A minibinder against the abscisic acid receptor PYL4

The surface of PYL4 that this binder covers is made up of one face of a helix, several neighbouring loops and a few residues from strands. It is largely nonpolar, with some polar and charged side chains alongside. PYL4 is a receptor for the hormone abscisic acid in flowering plants.

Target sequence: MTSLSITWPICKKAVARHHEHAVGLNQCCSAVVQAVRAPVAAVWSVVRRFDQPQAYKRFVRRCDVVVGDGDVGTMREVSVVSGLPAATSTERLEILDDERHVLSFRVVGGDHRLANYRSVTTLHQDGGSGGGRTVVVESYVVDVPPGNTTEETRVFVDTIVRCNLQSLARTAQASSAAASGGQPVTK

Starting binder, 63 residues: SIKEAFEKLPEEDRKEFEDAIKALASGDGDDAKEDAKQLYQLAKFLGVKAFLNLFSILLPAVV

Co-folded model of the target and the binder:
């Protein structure tokens, strides 16, 4: 059962299945789409580093790999930025498909194991353009906390994911421009 | 407006919200400003109490 269907022509059918989530009674799901003016390989080189979420996720203070070496089954402990009560999340890498550009992880523990968060990120080359642009799709399932509505939960998580993907876009565009010797592209 | 919405809040809620935003949008530059802008709009939409509850429960999981 899913409450989200991605029918955009940007997703090949086989890869789009990863975004079909089983959504429980007290859970919600959504997806965020981000255009990036960089080749898919450049964007993937950032996204695929499960051990380095802070490379683009600005709310992450620290990431420590506690199990594994970067392959599926790797577990990371993520700490959020300072000024908050100490909070961590332990997350397990579930999919790392370098050929199809699919990454998925789920929360398996930490201070707040109550969220049961899991997500899928996929990258897609934008049309037959010759590979200069990428569309990133990130979808998730998360528990709706007591005291909040489904809509409140969805809007909150969508905003955090959107912030992360906007930062990914800027990071990948700057990195791609540096490799080619040009100025970053910021559209 | 965002300013009008925040002026209507009890002072303790406003302080708690400002501390949360400071933590999330720490750092300099346009990226931090853009994140803060989106978080303020989110809090305006949700209301500060709903935002703070979600923030405390979900943030570590969804980053």
């Amino acid at each position: 059962m899913t409450s989200l269907s991605i029918t955009w022509p940007i997703c090949k059918k086989a890869v789009a299945r990863h975004h079909e989530h089983a959504v429980g009674l007290n859970q919600c799901c959504s997806a965020v789409v981000q255009a990036v003016r960089a080749p898919v390989a450049a964007v993937w080189s950032v996204v695929r580093r499960f051990d380095q979420p802070q490379a683009y996720k600005r709310f992450v203070r620290r990431c420590d790999v506690v199990v594994g070496d970067g392959d599926v089954g790797t577990m990371r402990e993520v700490s959020v930025v300072s000024g908050l009560p100490a909070a961590t999340s332990t997350e397990r890498l579930e999919i790392l498909d370098d050929e199809r550009h699919v990454l998925s992880f789920r929360v398996v523990g930490g201070d707040h194991r109550l969220a049961n968060y899991r997500s899928v990120t996929t990258l897609h080359q934008d049309g037959g353009s010759g590979g200069g642009r990428t569309v990133v799709v990130e979808s998730y399932v998360v528990d709706v906390p007591p005291g909040n509505t489904t809509e409140e939960t969805r809007v909150f998580v969508d905003t955090i994911v959107r912030c992360n993907l906007q930062s990914l876009a800027r990071t990948a565009q700057a990195s791609s421009a540096a490799a080619s010797g040009g100025q970053p592209v910021t559209k | 407006s965002i300013k009008e919405a925040f002026e209507k809040l009890p002072e303790e809620d406003r302080k708690e919200f400002e501390d949360a935003i400071k933590a999330l949008a720490s750092g300099d530059g346009d990226d931090a400003k853009e994140d803060a802008k989106q978080l303020y709009q989110l809090a305006k939409f949700l209301g500060v109490k709903a935002f703070l509850n979600l923030f405390s429960i979900l943030l570590p999981a969804v980053v």

At the start, the binder's helix 3 lies against the target helix between E152 and R170, and also reaches target R58 and F59. Binder helix 2 touches target F59 and S82. Binder helix 4 runs past target N148, P145 and F156 and ends near target V80, Y117 and I160.

All structures and binding effects described here are computed rather than measured. A script chooses the changes, and each variant is built on and compared with the running best, which at first is the starting binder. Changes always refer to binder residues.

1. In silico, V63->K should leave affinity for the target about the same. The binder's terminal valine rests against target F59, V60 and V80, with a backbone hydrogen bond to target K57. Lysine lies along target V60 and V78, forms a salt bridge with target E91 and moves the backbone bond to target N164. It also comes near the positive charges of target K57 and R76, so attraction and repulsion may cancel. The change is not kept.

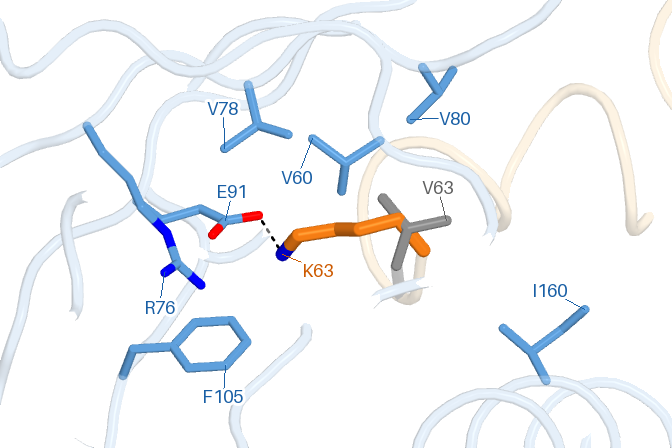
Close-up of V63->K, with the old side chain in gray, the new one in orange and target residues, including V60, R76, V78 and E91, in blue. In every panel, a dashed line is a polar contact in that particular model; the text goes by what most predictions agree on, which may be fewer bonds.

2. Swapped into the running best, D31->S/E34->F is predicted to impair binding. In helix 3, D31 touches target R58 and forms a salt bridge with target R170, whereas serine makes no lasting contact. Position 34 goes from grazing target Q166 to resting against target T159, and the binder sits differently on the target. Losing the charge pair is a plausible cost, but the effects of the two changes cannot be separated.

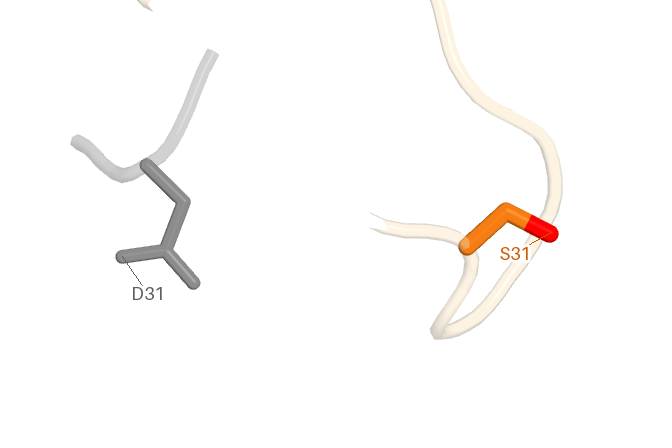
Close-up of D31->S, with the old binder overlaid on the new pose.

3. Predicted binding by the A23->M/A61->G variant trails that of the running best. In helix 2, A23 touches target S82, and methionine extends this to target V81 and L84. In helix 4, position 61 only brushes the region around target S89, E91 and Y117, as either alanine or glycine. The contacts do not readily explain the decline, though glycine's flexibility could loosen the end of the helix.

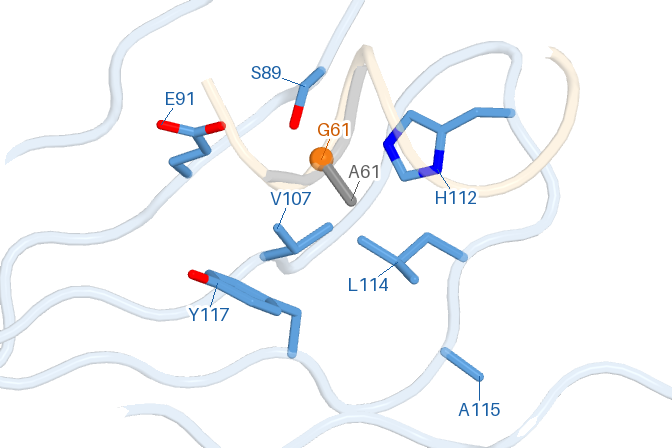
Close-up of A61->G among target S89, E91, V107, H112 and Y117.

4. In silico, F51->D/A61->D should lower affinity sharply. F51 lies against target F156, and A61 sits loosely near target E91, V107 and Y117. With aspartate at both helix 4 positions, the binder cannot be placed reliably, so there are no new contacts to read. Burying charge is generally costly, and target E91 could repel an acid at position 61, but either change might be responsible.

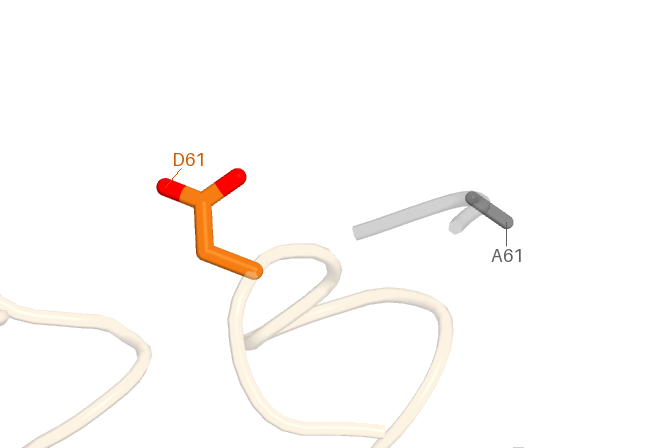
Close-up of A61->D, with the old binder superimposed on the new pose.

5. Introduced into the running best, D35->S/V63->R severely impairs predicted binding. Serine gives up the salt bridge from D35 to target R58, while arginine puts a long, positive side chain where valine meets target F59, V60 and V80. No dependable arrangement of the complex emerges. Because lysine is tolerated at position 63, positive charge there is an unlikely explanation by itself. The loss of D35, the bulk of arginine or both may matter.

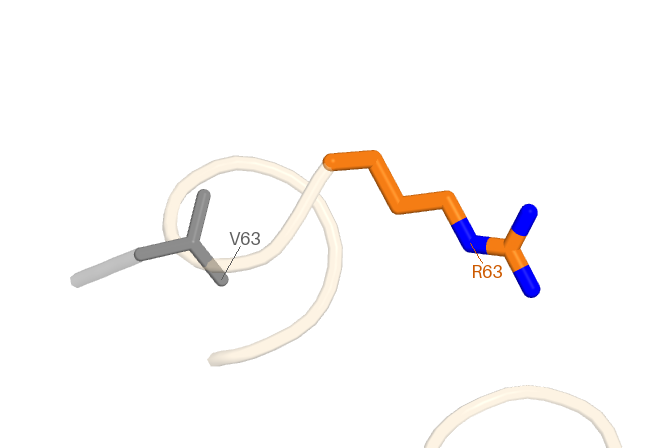
Close-up of V63->R, with the old binder laid over the new pose.

6. Modelled binding by the F51->V variant falls short of the running best. The phenylalanine ring meets target F156, which the shorter valine hardly reaches. Nearby, binder L46 loses target F156 and binder L54 loses target T153, although binder S56 picks up target P85. This single change suggests that position 51 needs enough reach to help cover the target's aromatic ring. Valine is also a weaker helix former.

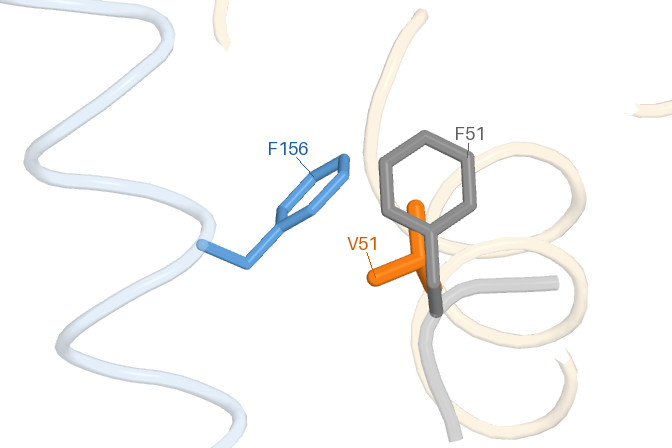
Close-up of F51->V beside target F156.

7. In silico, N53->S/L54->N should lower affinity for the target. In helix 4, N53 hydrogen-bonds to target N148 and the backbone of target P146, while serine holds no consistent contact. L54 fills a patch formed by target P145, N148, E152, T153 and F156. Asparagine there bonds to target N148 and still touches target F156, but lets go of the rest. The new hydrogen bond apparently cannot repay the combined losses.

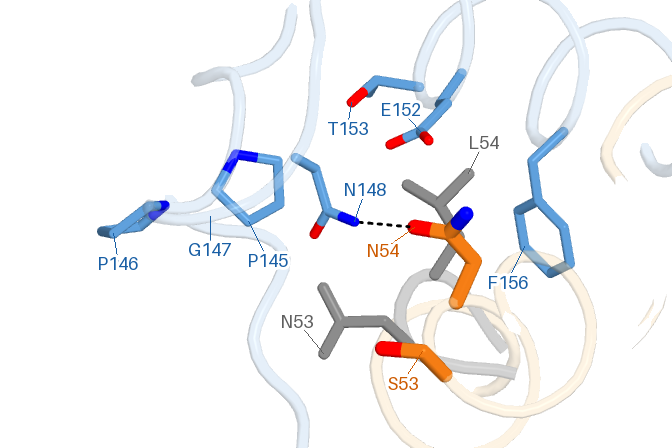
Close-up of N53->S/L54->N with target P145, P146, N148, E152, T153 and F156.

8. Swapped into the running best, L54->I is expected to weaken binding. Isoleucine keeps target P145, N148, T153 and F156 but loses target E152. Binder L46 also parts from target F156, and binder D35 stops touching target F59. Leucine and isoleucine match in size and are both nonpolar, so the likely issue is shape: branching next to the backbone seems to suit this patch less well.

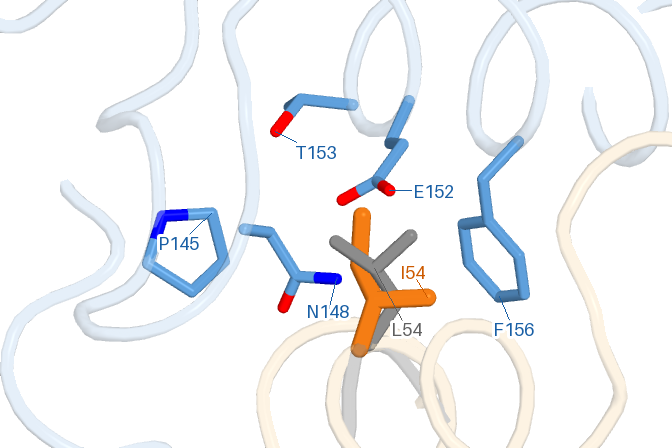
Close-up of L54->I with target P145, N148, E152, T153 and F156.

9. Computed binding by the D35->L/F55->H variant lags behind the running best. Leucine at position 35 touches target F59 and C163 but cannot form the salt bridge with target R58. In helix 4, histidine keeps the contacts of F55 with target L84 and F156 and adds a hydrogen bond to the backbone of target S82. Since position 55 retains its partners, the missing salt bridge is the more visible suspect, though neither change is tested alone.

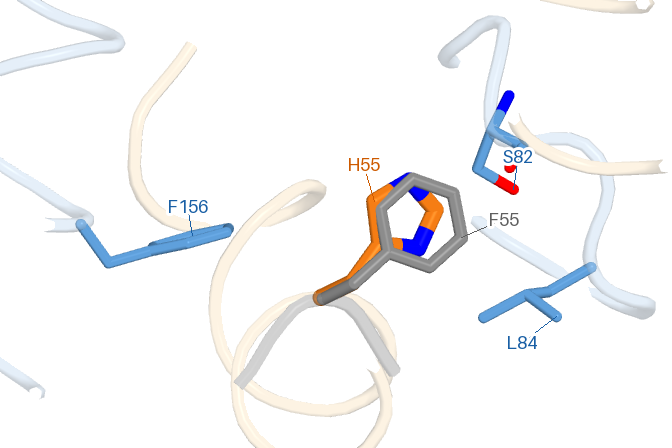
Close-up of F55->H with target S82, L84 and F156.

10. In silico, D31->E/L58->F should reduce affinity. Glutamate preserves the salt bridge with target R170 and adds a hydrogen bond to target S167. In helix 4, L58 touches target P145 and F156, and phenylalanine reaches further to target L114, V142, T153 and V157. However, binder N53 loses its bond to target P146, and binder V62 loses target Y117. The added contacts may come at the price of how the rest of helix 4 sits.

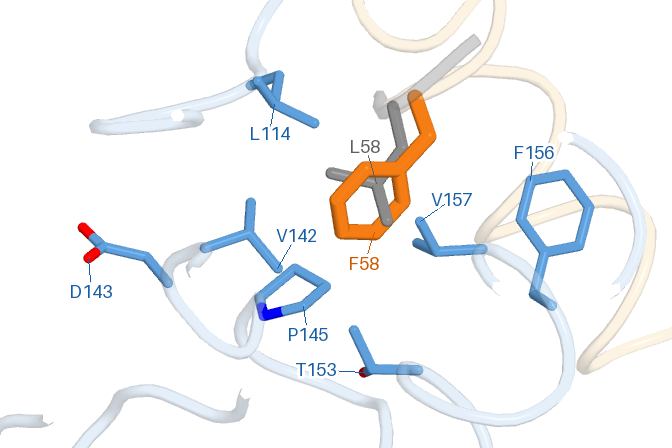
Close-up of L58->F with target L114, V142, P145, T153, F156 and V157.

11. Placed in the running best, F55->A makes little difference to predicted binding. Alanine still touches target F156 but gives up target L84, which binder L24 now reaches instead. The hydrogen bonds from binder N53 to target P146 and from binder V63 to target K57 also lapse. The ring at position 55 appears dispensable, perhaps because L24 partly covers for it. The starting binder remains the running best.

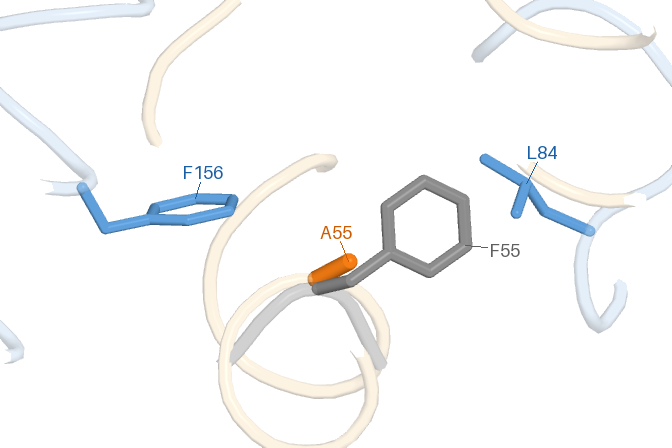
Close-up of F55->A with target L84 and F156.

12. Predicted binding by the L24->D variant falls far below that of the running best. L24, in helix 2, rests against target F59, whereas aspartate only skims target R58 and V81. Binder D35 also loses target F59, and binder L46 loses target F156. A carboxylate is probably a poor neighbour for the aromatic ring of target F59, and it forms no compensating salt bridge with the nearby arginine.

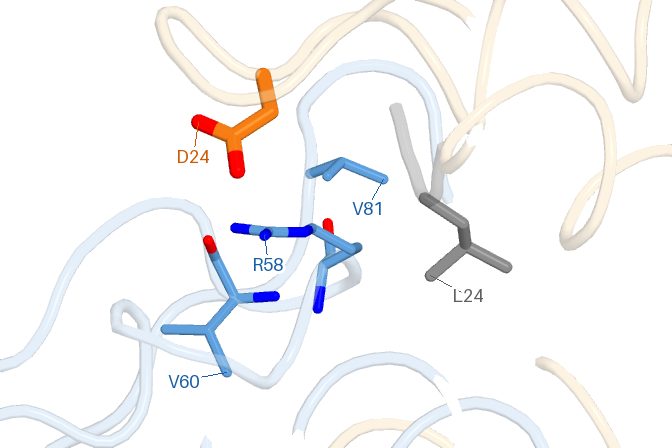
Close-up of L24->D with target R58, V60 and V81, the old binder overlaid on the new pose.

13. In silico, L42->A should raise affinity greatly. L42 points from helix 3 at target V155, F156 and T159, and alanine keeps only the threonine. Binder L46 gains target V155, while binder Q38 loses its hydrogen bond to target Q166 and binder L39 loses target F59. These contacts alone do not explain so large a gain. One possibility is that leucine crowds the target helix and alanine lets the two helices settle together. This variant becomes the running best.

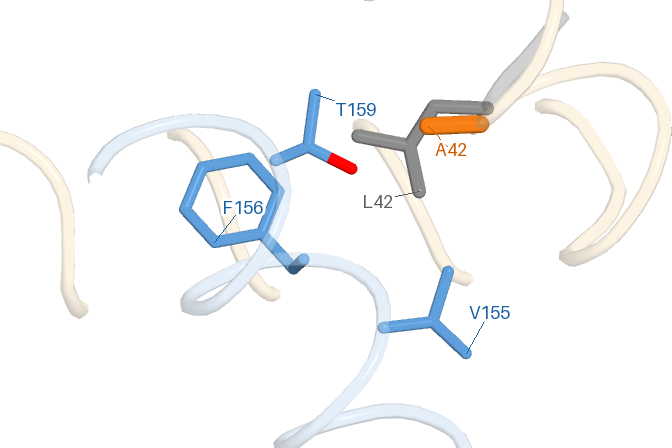
Close-up of L42->A facing target V155, F156 and T159.

14. Swapped into the new running best, L58->F is predicted to impair binding badly. The ring keeps leucine's contacts with target P145 and F156 and adds target L114, T153 and V157. Further along the chain, binder L59 loses target I160 and binder V63 loses target V80. Made alone here, the change is itself the cause, plausibly because the larger side chain displaces the end of helix 4.

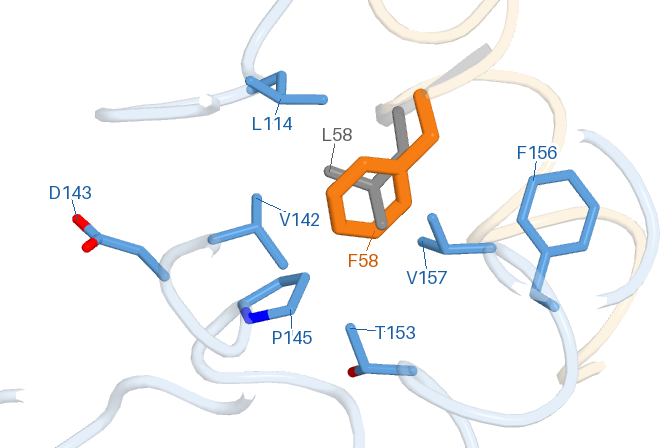
Close-up of L58->F among target L114, P145, T153, F156 and V157.

15. Modelled binding by the L46->I/V63->A variant surpasses that of the running best. In helix 3, isoleucine touches target E152 and V155 just as leucine does. The terminal alanine keeps the backbone bond to target K57 but releases target F59, V60 and V80. Elsewhere, binder Q38 regains its bond to target Q166, the backbone of binder A50 bonds to target N148, and binder A61 meets target Y117. This suggests better seating overall, which cannot be assigned to either change. Both are carried forward alongside A42.

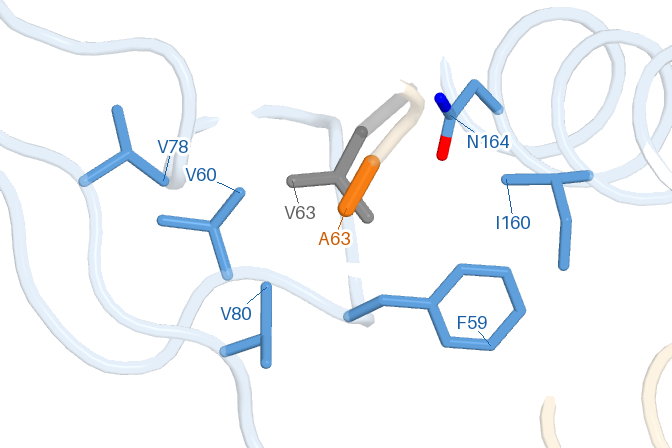
Close-up of V63->A with target F59, V60, V78, V80, I160 and N164.

16. In silico, D31->E should not appreciably alter affinity. Both acids lie against target R58 and R170, but aspartate forms its salt bridge with the latter and glutamate with the former. The neighbouring arginines seem able to accommodate a negative side chain of either length. The running best keeps D31.

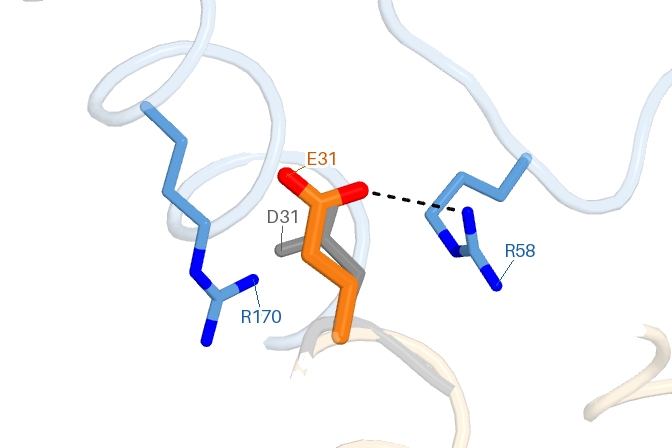
Close-up of D31->E with target R58 and R170.

17. Introduced into the running best that now carries I46 and A63, L58->F weakens computed binding. Leucine here touches target V142 and P145, and phenylalanine adds target L114, T153, F156 and V157. Binder I57 and P60 gain contacts too, while binder A61 trades target Y117 for target L114. In each background tried, the ring touches more of the target yet the variant fares worse, which suggests that it is too bulky for this site.

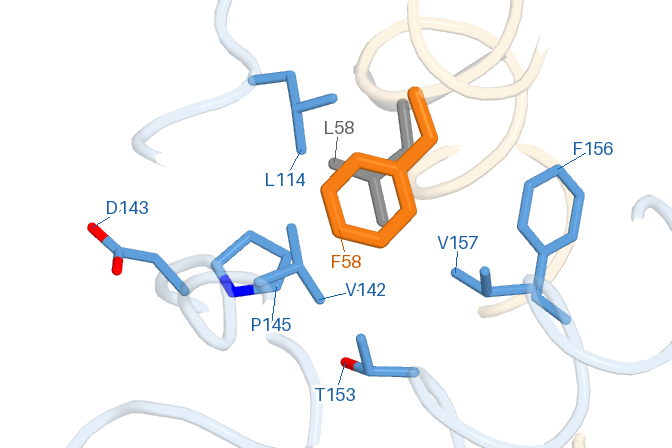
Close-up of L58->F surrounded by target L114, V142, P145, T153, F156 and V157.

18. Predicted binding by the Q38->L variant resembles that of the running best. In helix 3, glutamine touches target C163 and hydrogen-bonds to target Q166. Leucine keeps the cysteine contact and replaces the bond with a contact to target R162. The exchange of a polar interaction for a nonpolar one appears roughly even, and the change is not kept.

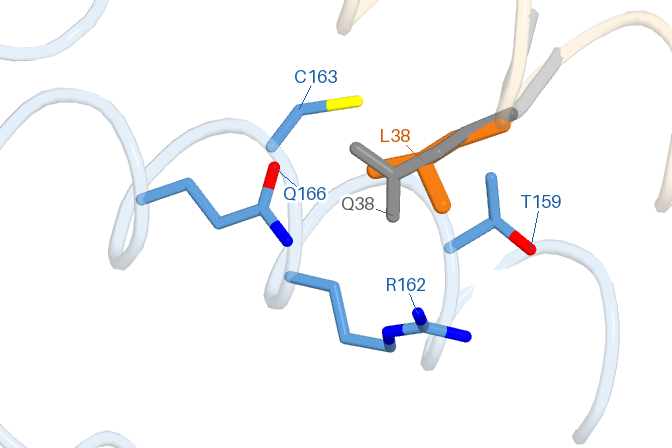
Close-up of Q38->L with target T159, R162, C163 and Q166.

The best design overall is variant 15, which carries L42->A/L46->I/V63->A relative to the start. It is predicted to bind far better than the starting binder, and its interface is modelled with confidence.

Final binder: SIKEAFEKLPEEDRKEFEDAIKALASGDGDDAKEDAKQLYQAAKFIGVKAFLNLFSILLPAVA

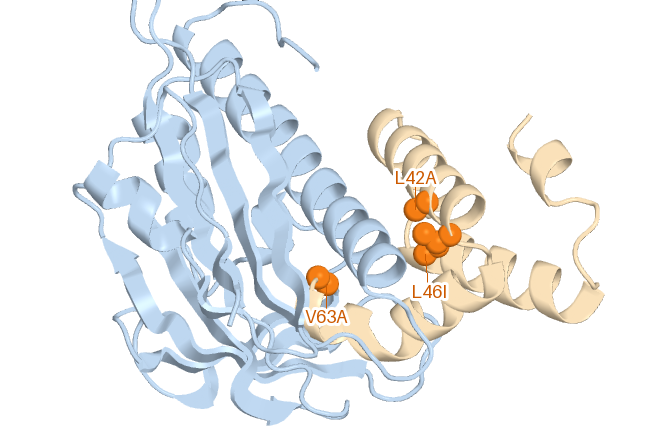
The whole final complex, with the target in pale blue, the binder in pale orange and the side chains that differ from the start as orange spheres.

The predictions favor a closely fitted nonpolar surface around target F156 and P145. On binder helix 4, that means a large nonpolar side chain such as phenylalanine at 51, leucine rather than isoleucine at 54, and leucine rather than phenylalanine at 58. On helix 2, they favor nonpolar L24 against target F59. Binder L59, P60 and V62 extend the interface toward target V80, Y117 and I160, though no variant tests them.

They also favor small side chains in particular places. The clearest is alanine at binder position 42, opposite target T159. Alanine at 63 is favored together with isoleucine at 46, and alanine at 55 is tolerated. Among polar contacts, the better designs retain acids at binder 31 and 35 facing target R170 and R58, and binder N53 bonded to target N148, although these are only ever removed in paired changes. Position 31 accepts either acid, and position 38 accepts glutamine or leucine.

The predictions argue against aspartate at binder position 24, valine at 51 and extra bulk at 42 or 58. Paired changes add a less certain warning against aspartate at 51, asparagine at 54, glycine or aspartate at 61, and arginine at 63. On this target, how well a side chain fits appears to matter more for predicted binding than how much it touches.